Shaping a helical minibinder against a bS18 acetyltransferase

An acidic surface interspersed with aromatic rings poses a mixed chemical problem: its carboxylates need water or polar partners, while its rings offer greasy surface to cover. Such was this site on the ribosomal protein bS18-alanine N-acetyltransferase of an unclassified Zixibacteria bacterium.

Target sequence: MPDLVEKLTIKNMQPEDVDEVVAIEKQSFSDPWSKENFLAELDLPFSWVWVAKIKNQLTGYCCCWEIEGELQIANLAVHPKFRNQELGRKILQEILNRACQRKVKKVTLEVRESNQFGLKLYYAFGFTEIGRRKRYYQKPVEDGLILAKILE

Starting binder sequence: MSLNNKEKERIREKIEKAMVALMRAYAAVIGGHRDSKFPLSKEEVEELQKIFIKIYKFLLKLLE

The 64-residue binder met the site with two helices and their connecting loop. All structures and binding effects here came from evaluating computer-modelled interfaces, not from measurement. Every change was to the binder, and each trial was built on and compared with the best design so far.

Trial 1. With lysine in place of Arg24, glutamate in place of Ala27, phenylalanine in place of Glu46 and arginine in place of Tyr56, predicted affinity fell sharply. No reliable pose emerged. Ala27 had rested on the target's Trp65, and Tyr56 on its Pro45 and Phe46, so putting charges against these nonpolar surfaces may have been costly.

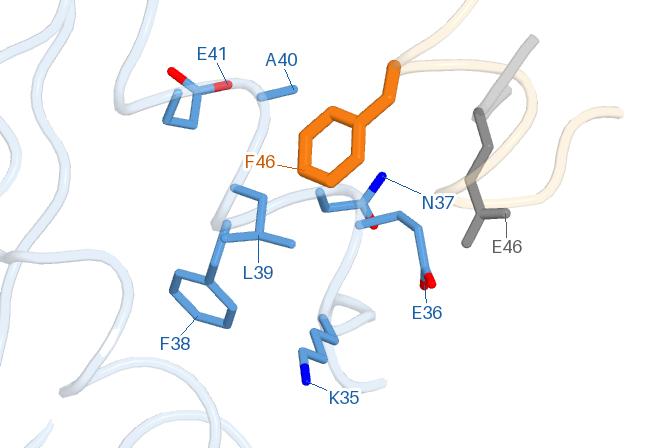
Phenylalanine in place of Glu46, laid onto the earlier pose near target Glu36 and Asn37, with the old side chain gray, the new orange and target residues blue. Each close-up shows one of several predicted models, with close polar atoms joined by dashes; the description keeps to bonds found in a majority of the models.

Trial 2. Phenylalanine in place of both Lys42 and Tyr56, alanine in place of Glu46 and tyrosine in place of Lys57 scored far below the start. The complex could not be modelled confidently. The changes removed the lysines' salt bridges to the target's Asp31 and Asp43 and Glu46's hydrogen bond to its Ser34, though no single loss could be blamed.

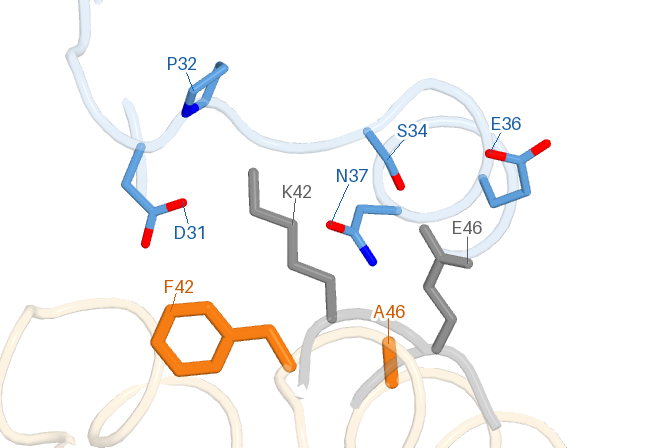
Alanine in place of Glu46 and phenylalanine in place of Lys42, overlaid on the earlier pose beside target Asp31, Ser34 and Glu36.

Trial 3. Isoleucine in place of Met23, serine in place of Arg34, threonine in place of Ser36 and aspartate in place of Gln49 made a much poorer predicted binder. Its placement was uncertain. Serine could hardly replace Arg34's salt bridge to the target's Glu25, and aspartate lacked the amide with which Gln49 had engaged its Asn37.

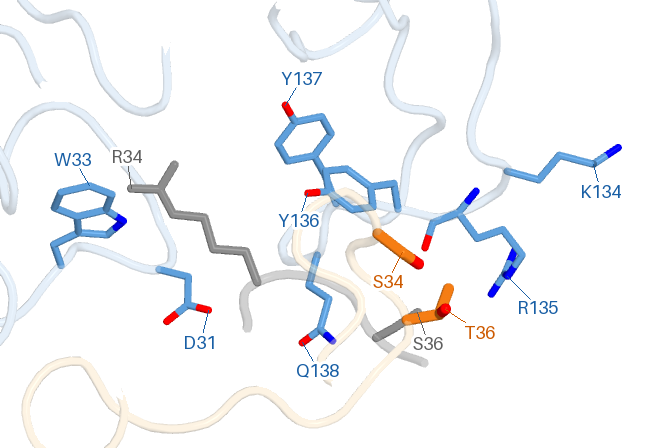
Serine in place of Arg34 and threonine in place of Ser36, overlaid on the earlier pose near target Asp31, Tyr136 and Gln138.

Trial 4. Glycine in place of Ala27, with glutamate in place of Asp35, was expected to hurt greatly. No dependable pose showed why. The original residues had touched the target's Trp65 and Tyr136, respectively; glycine removed a packing methyl group and may have loosened the first helix.

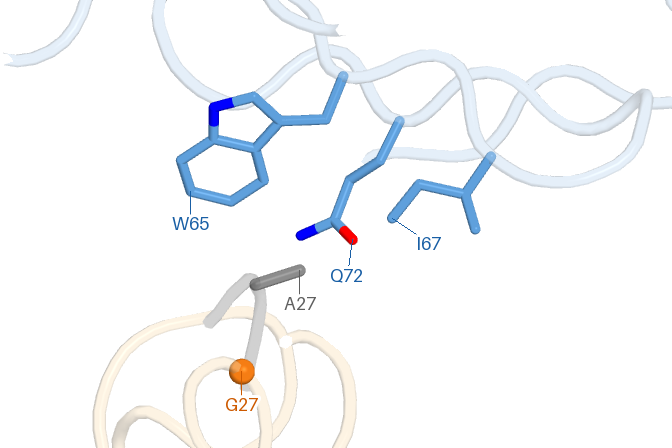
Glycine in place of Ala27, overlaid on the earlier pose by target Trp65, Ile67 and Gln72.

Trial 5. Given lysine in place of Arg34 and serine in place of Glu46, the modelled interaction got weaker. Lysine still lay against the target's Asp31 but lost both the hydrogen bond to its backbone and the salt bridge to target Glu25. Serine gave up the bond to target Ser34. Keeping a positive charge had not preserved arginine's contacts.

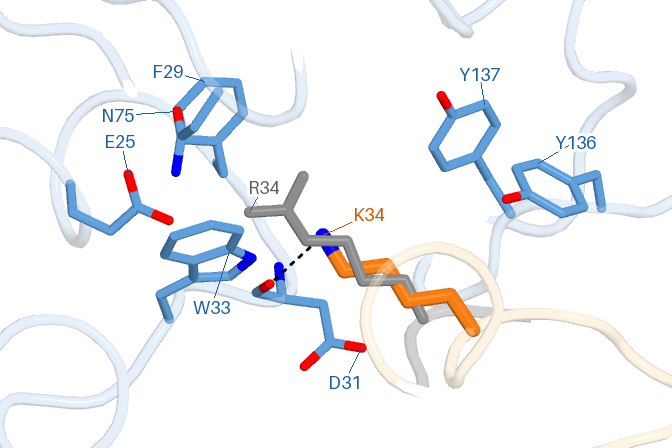
Lysine in place of Arg34, near target Glu25 and Asp31.

Trial 6. Phenylalanine in place of Met23 and tyrosine in place of Asp35 sent predicted affinity far down. The pose was unresolved. Flexible methionine had fitted against the target's Phe46 and Ile67, where a rigid ring may have sat badly, although the tyrosine could equally have been responsible.

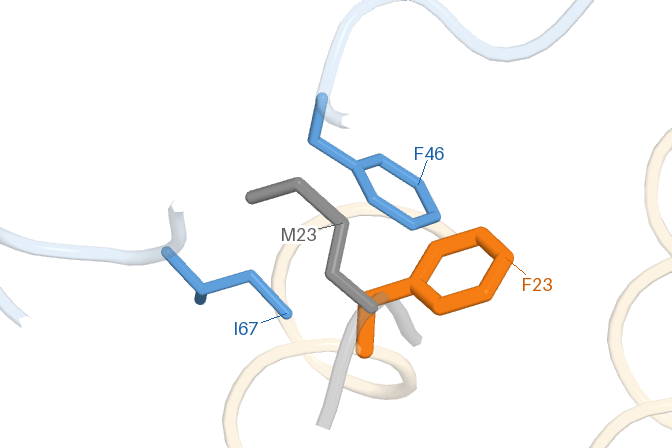
Phenylalanine in place of Met23, beside target Phe46 and Ile67.

Trial 7. Histidine in place of Asp35 and glutamine in place of Lys42 scored above the start. Histidine kept the contact with the target's Tyr136, added its Tyr137 and hydrogen-bonded to its Asp31. Glutamine traded a salt bridge for hydrogen bonds to target Ser34 and Asn37. Exchanging an acid for a polar ring plausibly suited this acidic, aromatic corner. Both changes were carried forward.

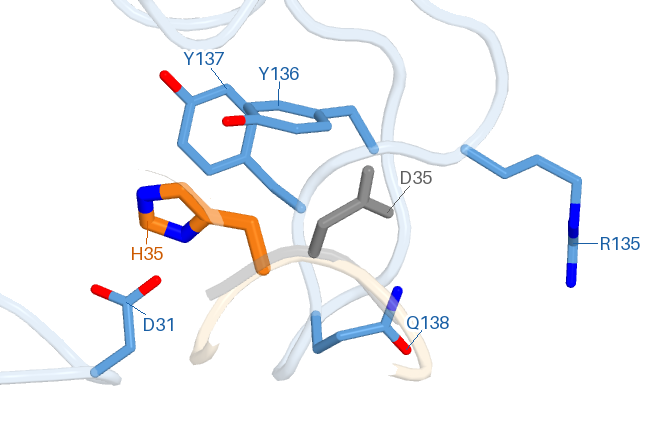
Histidine in place of Asp35, among target Asp31, Tyr136 and Tyr137.

Trial 8. With methionine in place of Ile30, serine in place of Gly31, phenylalanine in place of His33 and glycine in place of Ser36, the modelled interaction got stronger. Isoleucine had packed only on the target's Trp65; methionine also reached its Trp33 and Asn37, with a backbone hydrogen bond to that Trp33. Serine bonded to target Gln72, phenylalanine found target Trp33, and glycine made little contact. Fuller coverage of the tryptophans probably contributed, and all four changes were kept.

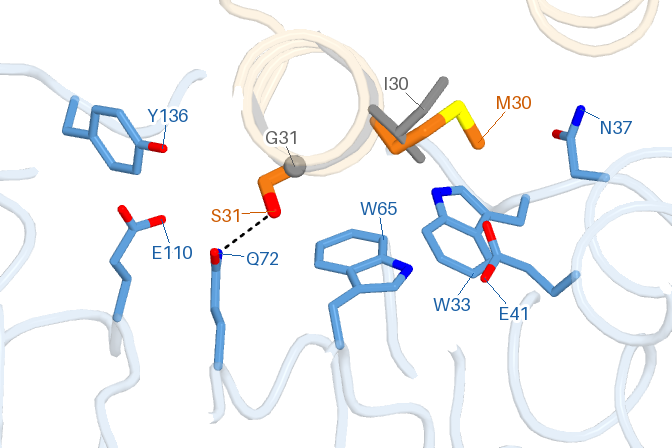
Methionine in place of Ile30 and serine in place of Gly31, with target Trp33, Asn37, Trp65 and Gln72.

Trial 9. Glutamine in place of Met23 and aspartate in place of His35 left predicted affinity about level. Glutamine, unbranched near the backbone like methionine, still packed on the target's Phe46 and Ile67. Aspartate held on to target Tyr137 but lost Tyr136 and a backbone bond to Gln138. Those losses did not explain the tie, which cautioned against crediting histidine alone for trial 7. Neither change was adopted.

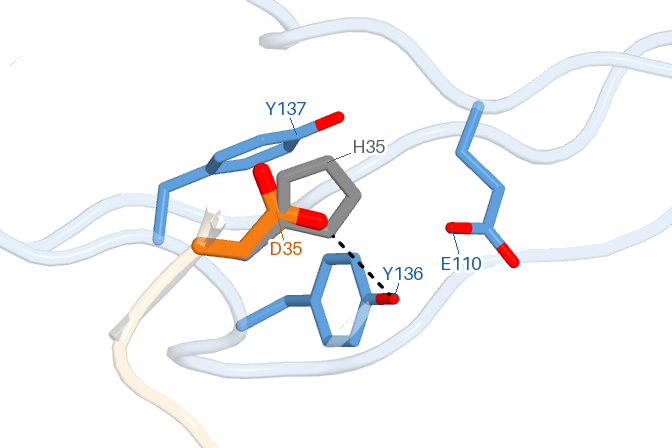
Aspartate in place of His35, near target Tyr136 and Tyr137.

Trial 10. Histidine in place of Ala27, together with isoleucine in place of Glu46, gave a far poorer predicted binder. Yet histidine retained the target's Trp65, added its Ile67 and bonded to its Gln72. Isoleucine lost the bond to target Ser34, and the binder's Met30 slipped off target Asn37. The ring may have crowded the interface; extra contacts were no guarantee of a better fit.

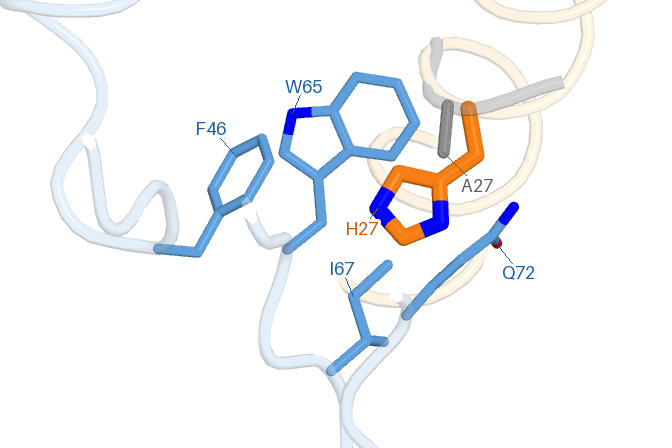
Histidine in place of Ala27, with target Trp65, Ile67 and Gln72.

Trial 11. Tryptophan in place of Phe33, lysine in place of Arg34, alanine in place of Val45 and leucine in place of Glu46 scored below the best design so far. Tryptophan extended to the target's Asn37, which position 45 still only grazed. Lysine kept the salt bridge to target Glu25 this time, but lost arginine's contacts with Trp33, Ala74 and Asn75. Leucine could not bond to target Ser34, and these losses seemingly outweighed the gains.

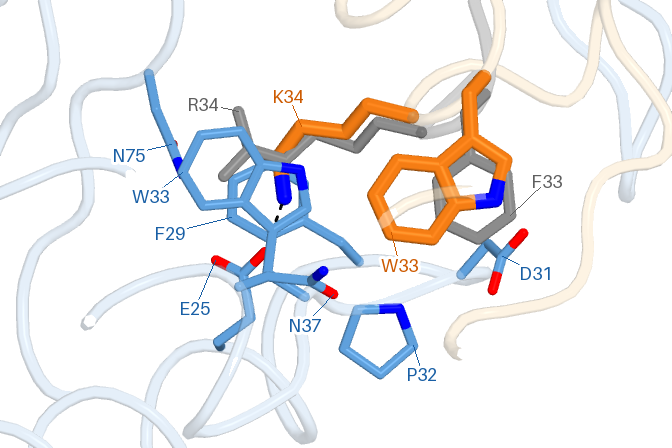
Lysine in place of Arg34 and tryptophan in place of Phe33, near target Glu25, Trp33 and Asn37.

Trial 12. Predicted affinity rose with isoleucine in place of Val45 and phenylalanine in place of Lys57. Isoleucine, like valine, only brushed the target's Asn37. Lysine had by now nearly left target Asp43, whereas phenylalanine settled on target Pro45, a ring-on-proline contact that may account for the gain. The binder's His35 also picked up target Phe29. Both changes went forward.

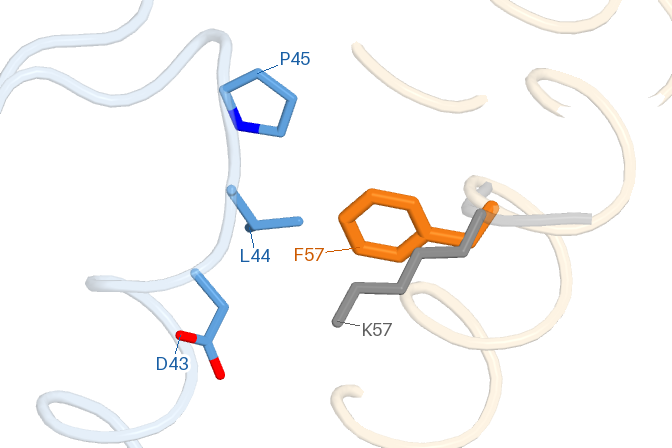
Phenylalanine in place of Lys57, beside target Asp43, Leu44 and Pro45.

Trial 13. Asparagine in place of Val20, phenylalanine in place of Met30, tryptophan in place of Arg34 and tyrosine in place of Gln49 made the modelled interaction much weaker. Asparagine gained a hydrogen bond to the target's Glu68. However, phenylalanine scarcely met target Trp65, tryptophan lost the salt bridge to target Glu25, and tyrosine lost the bonds to target Asn37. Bulky rings apparently could not stand in for these flexible side chains.

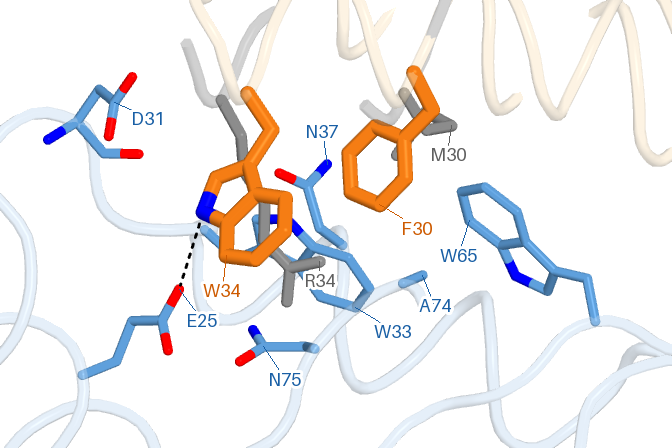
Tryptophan in place of Arg34 and phenylalanine in place of Met30, with target Glu25, Trp33, Asn37 and Trp65.

Trial 14. Tyrosine in place of Arg24 and alanine in place of Lys37 scored about even with the best design so far. Tyrosine exchanged the salt bridge to the target's Glu68 for a hydrogen bond to the backbone of its Ile67, perhaps a fair trade. Alanine largely let go of target Tyr136, and the binder's Ser31 lost its bond to target Gln72. The changes were not retained.

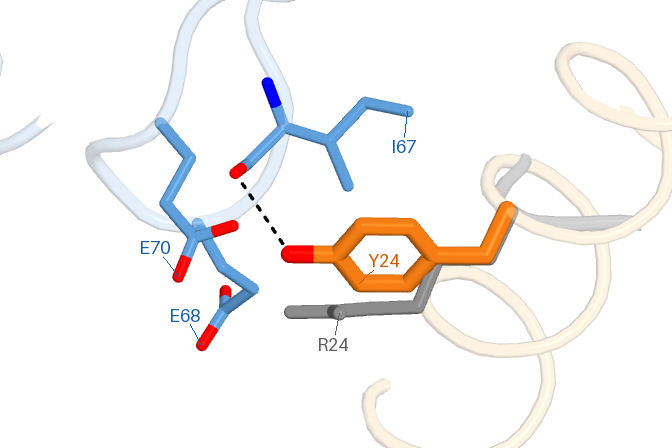
Tyrosine in place of Arg24, beside target Ile67 and Glu68.

Trial 15. Tyrosine in place of Arg24, now with alanine in place of Met30, was expected to hurt binding. Tyrosine behaved as before. Alanine kept the backbone bond and still touched the target's Trp33 and Trp65, but no longer reached its Asn37. Because the tyrosine had been tolerated in trial 14, the shortening of methionine was the likelier cause.

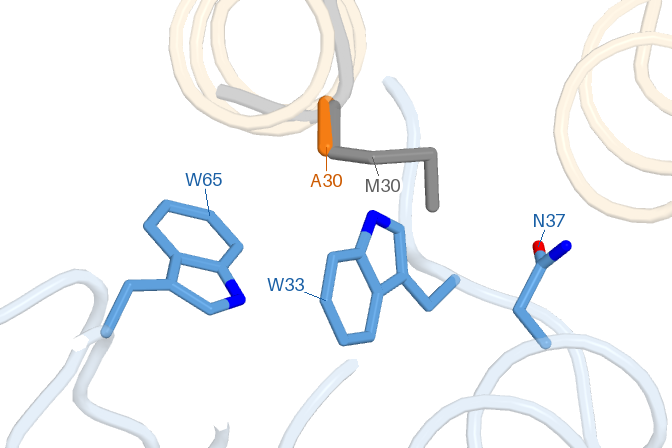
Alanine in place of Met30, with target Trp33, Asn37 and Trp65.

Trial 16. With leucine in place of Phe33, glutamate in place of Gln42 and tyrosine in place of both Phe52 and Phe57, predicted affinity fell steeply. Leucine packed on the target's Trp33 instead of its Asp31, and glutamate lost a bond to the backbone of target Pro32. Tyr57 stayed on target Pro45 and bonded to the Asp43 backbone, but Tyr52 abandoned target Leu44 and Phe46. A hydroxyl at that greasy patch and another acid facing an acidic surface were both plausible liabilities.

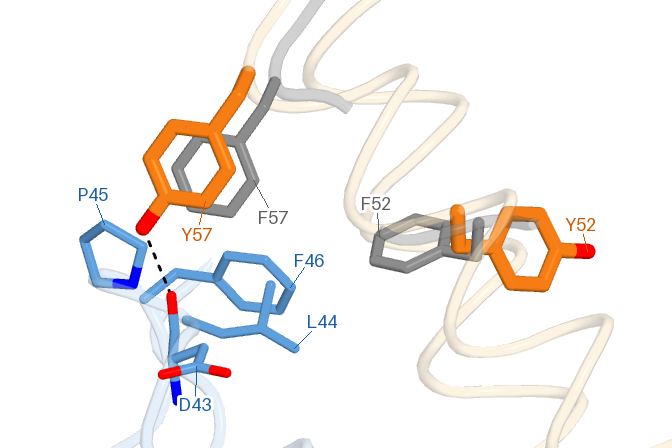
Tyrosine in place of Phe57 and Phe52, near target Asp43, Leu44, Pro45 and Phe46.

The best design overall came from trial 12 and included the changes from trials 7 and 8. It was a far better predicted binder than the start, with a confidently modelled interface.

Final binder sequence: MSLNNKEKERIREKIEKAMVALMRAYAAVMSGFRHGKFPLSQEEIEELQKIFIKIYFFLLKLLE

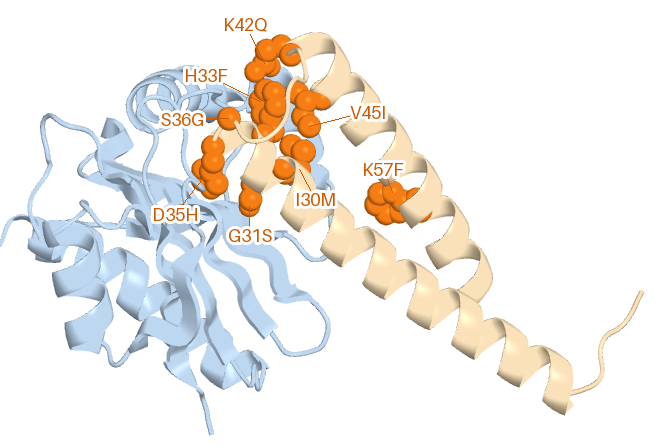
The final complex, with the target pale blue, the binder pale orange and side chains that differed from the start as orange spheres.

The predictions favored close nonpolar packing bordered by well-placed polar groups, although grouped changes left individual contributions uncertain. On the binder's first helix, that meant small Ala27 against target Trp65, flexible Met30 across target Trp33 and Trp65, and Arg34 reaching target Glu25. Binder Tyr26 stayed throughout, bonding to target Glu41, while positions 23, 24 and 35 tolerated some alternatives.

On the second helix, the predictions favored hydrogen-bonding Gln42, Glu46 and Gln49 along the target's stretch from Pro32 to Asn37, then Phe52, Ile53, Tyr56 and Phe57 over its Leu44, Pro45 and Phe46. They argued against replacing the binder's Ala27, Arg34 or Glu46, shortening Met30 or making it aromatic, and bringing charges or extra polar groups against the target's greasy patches.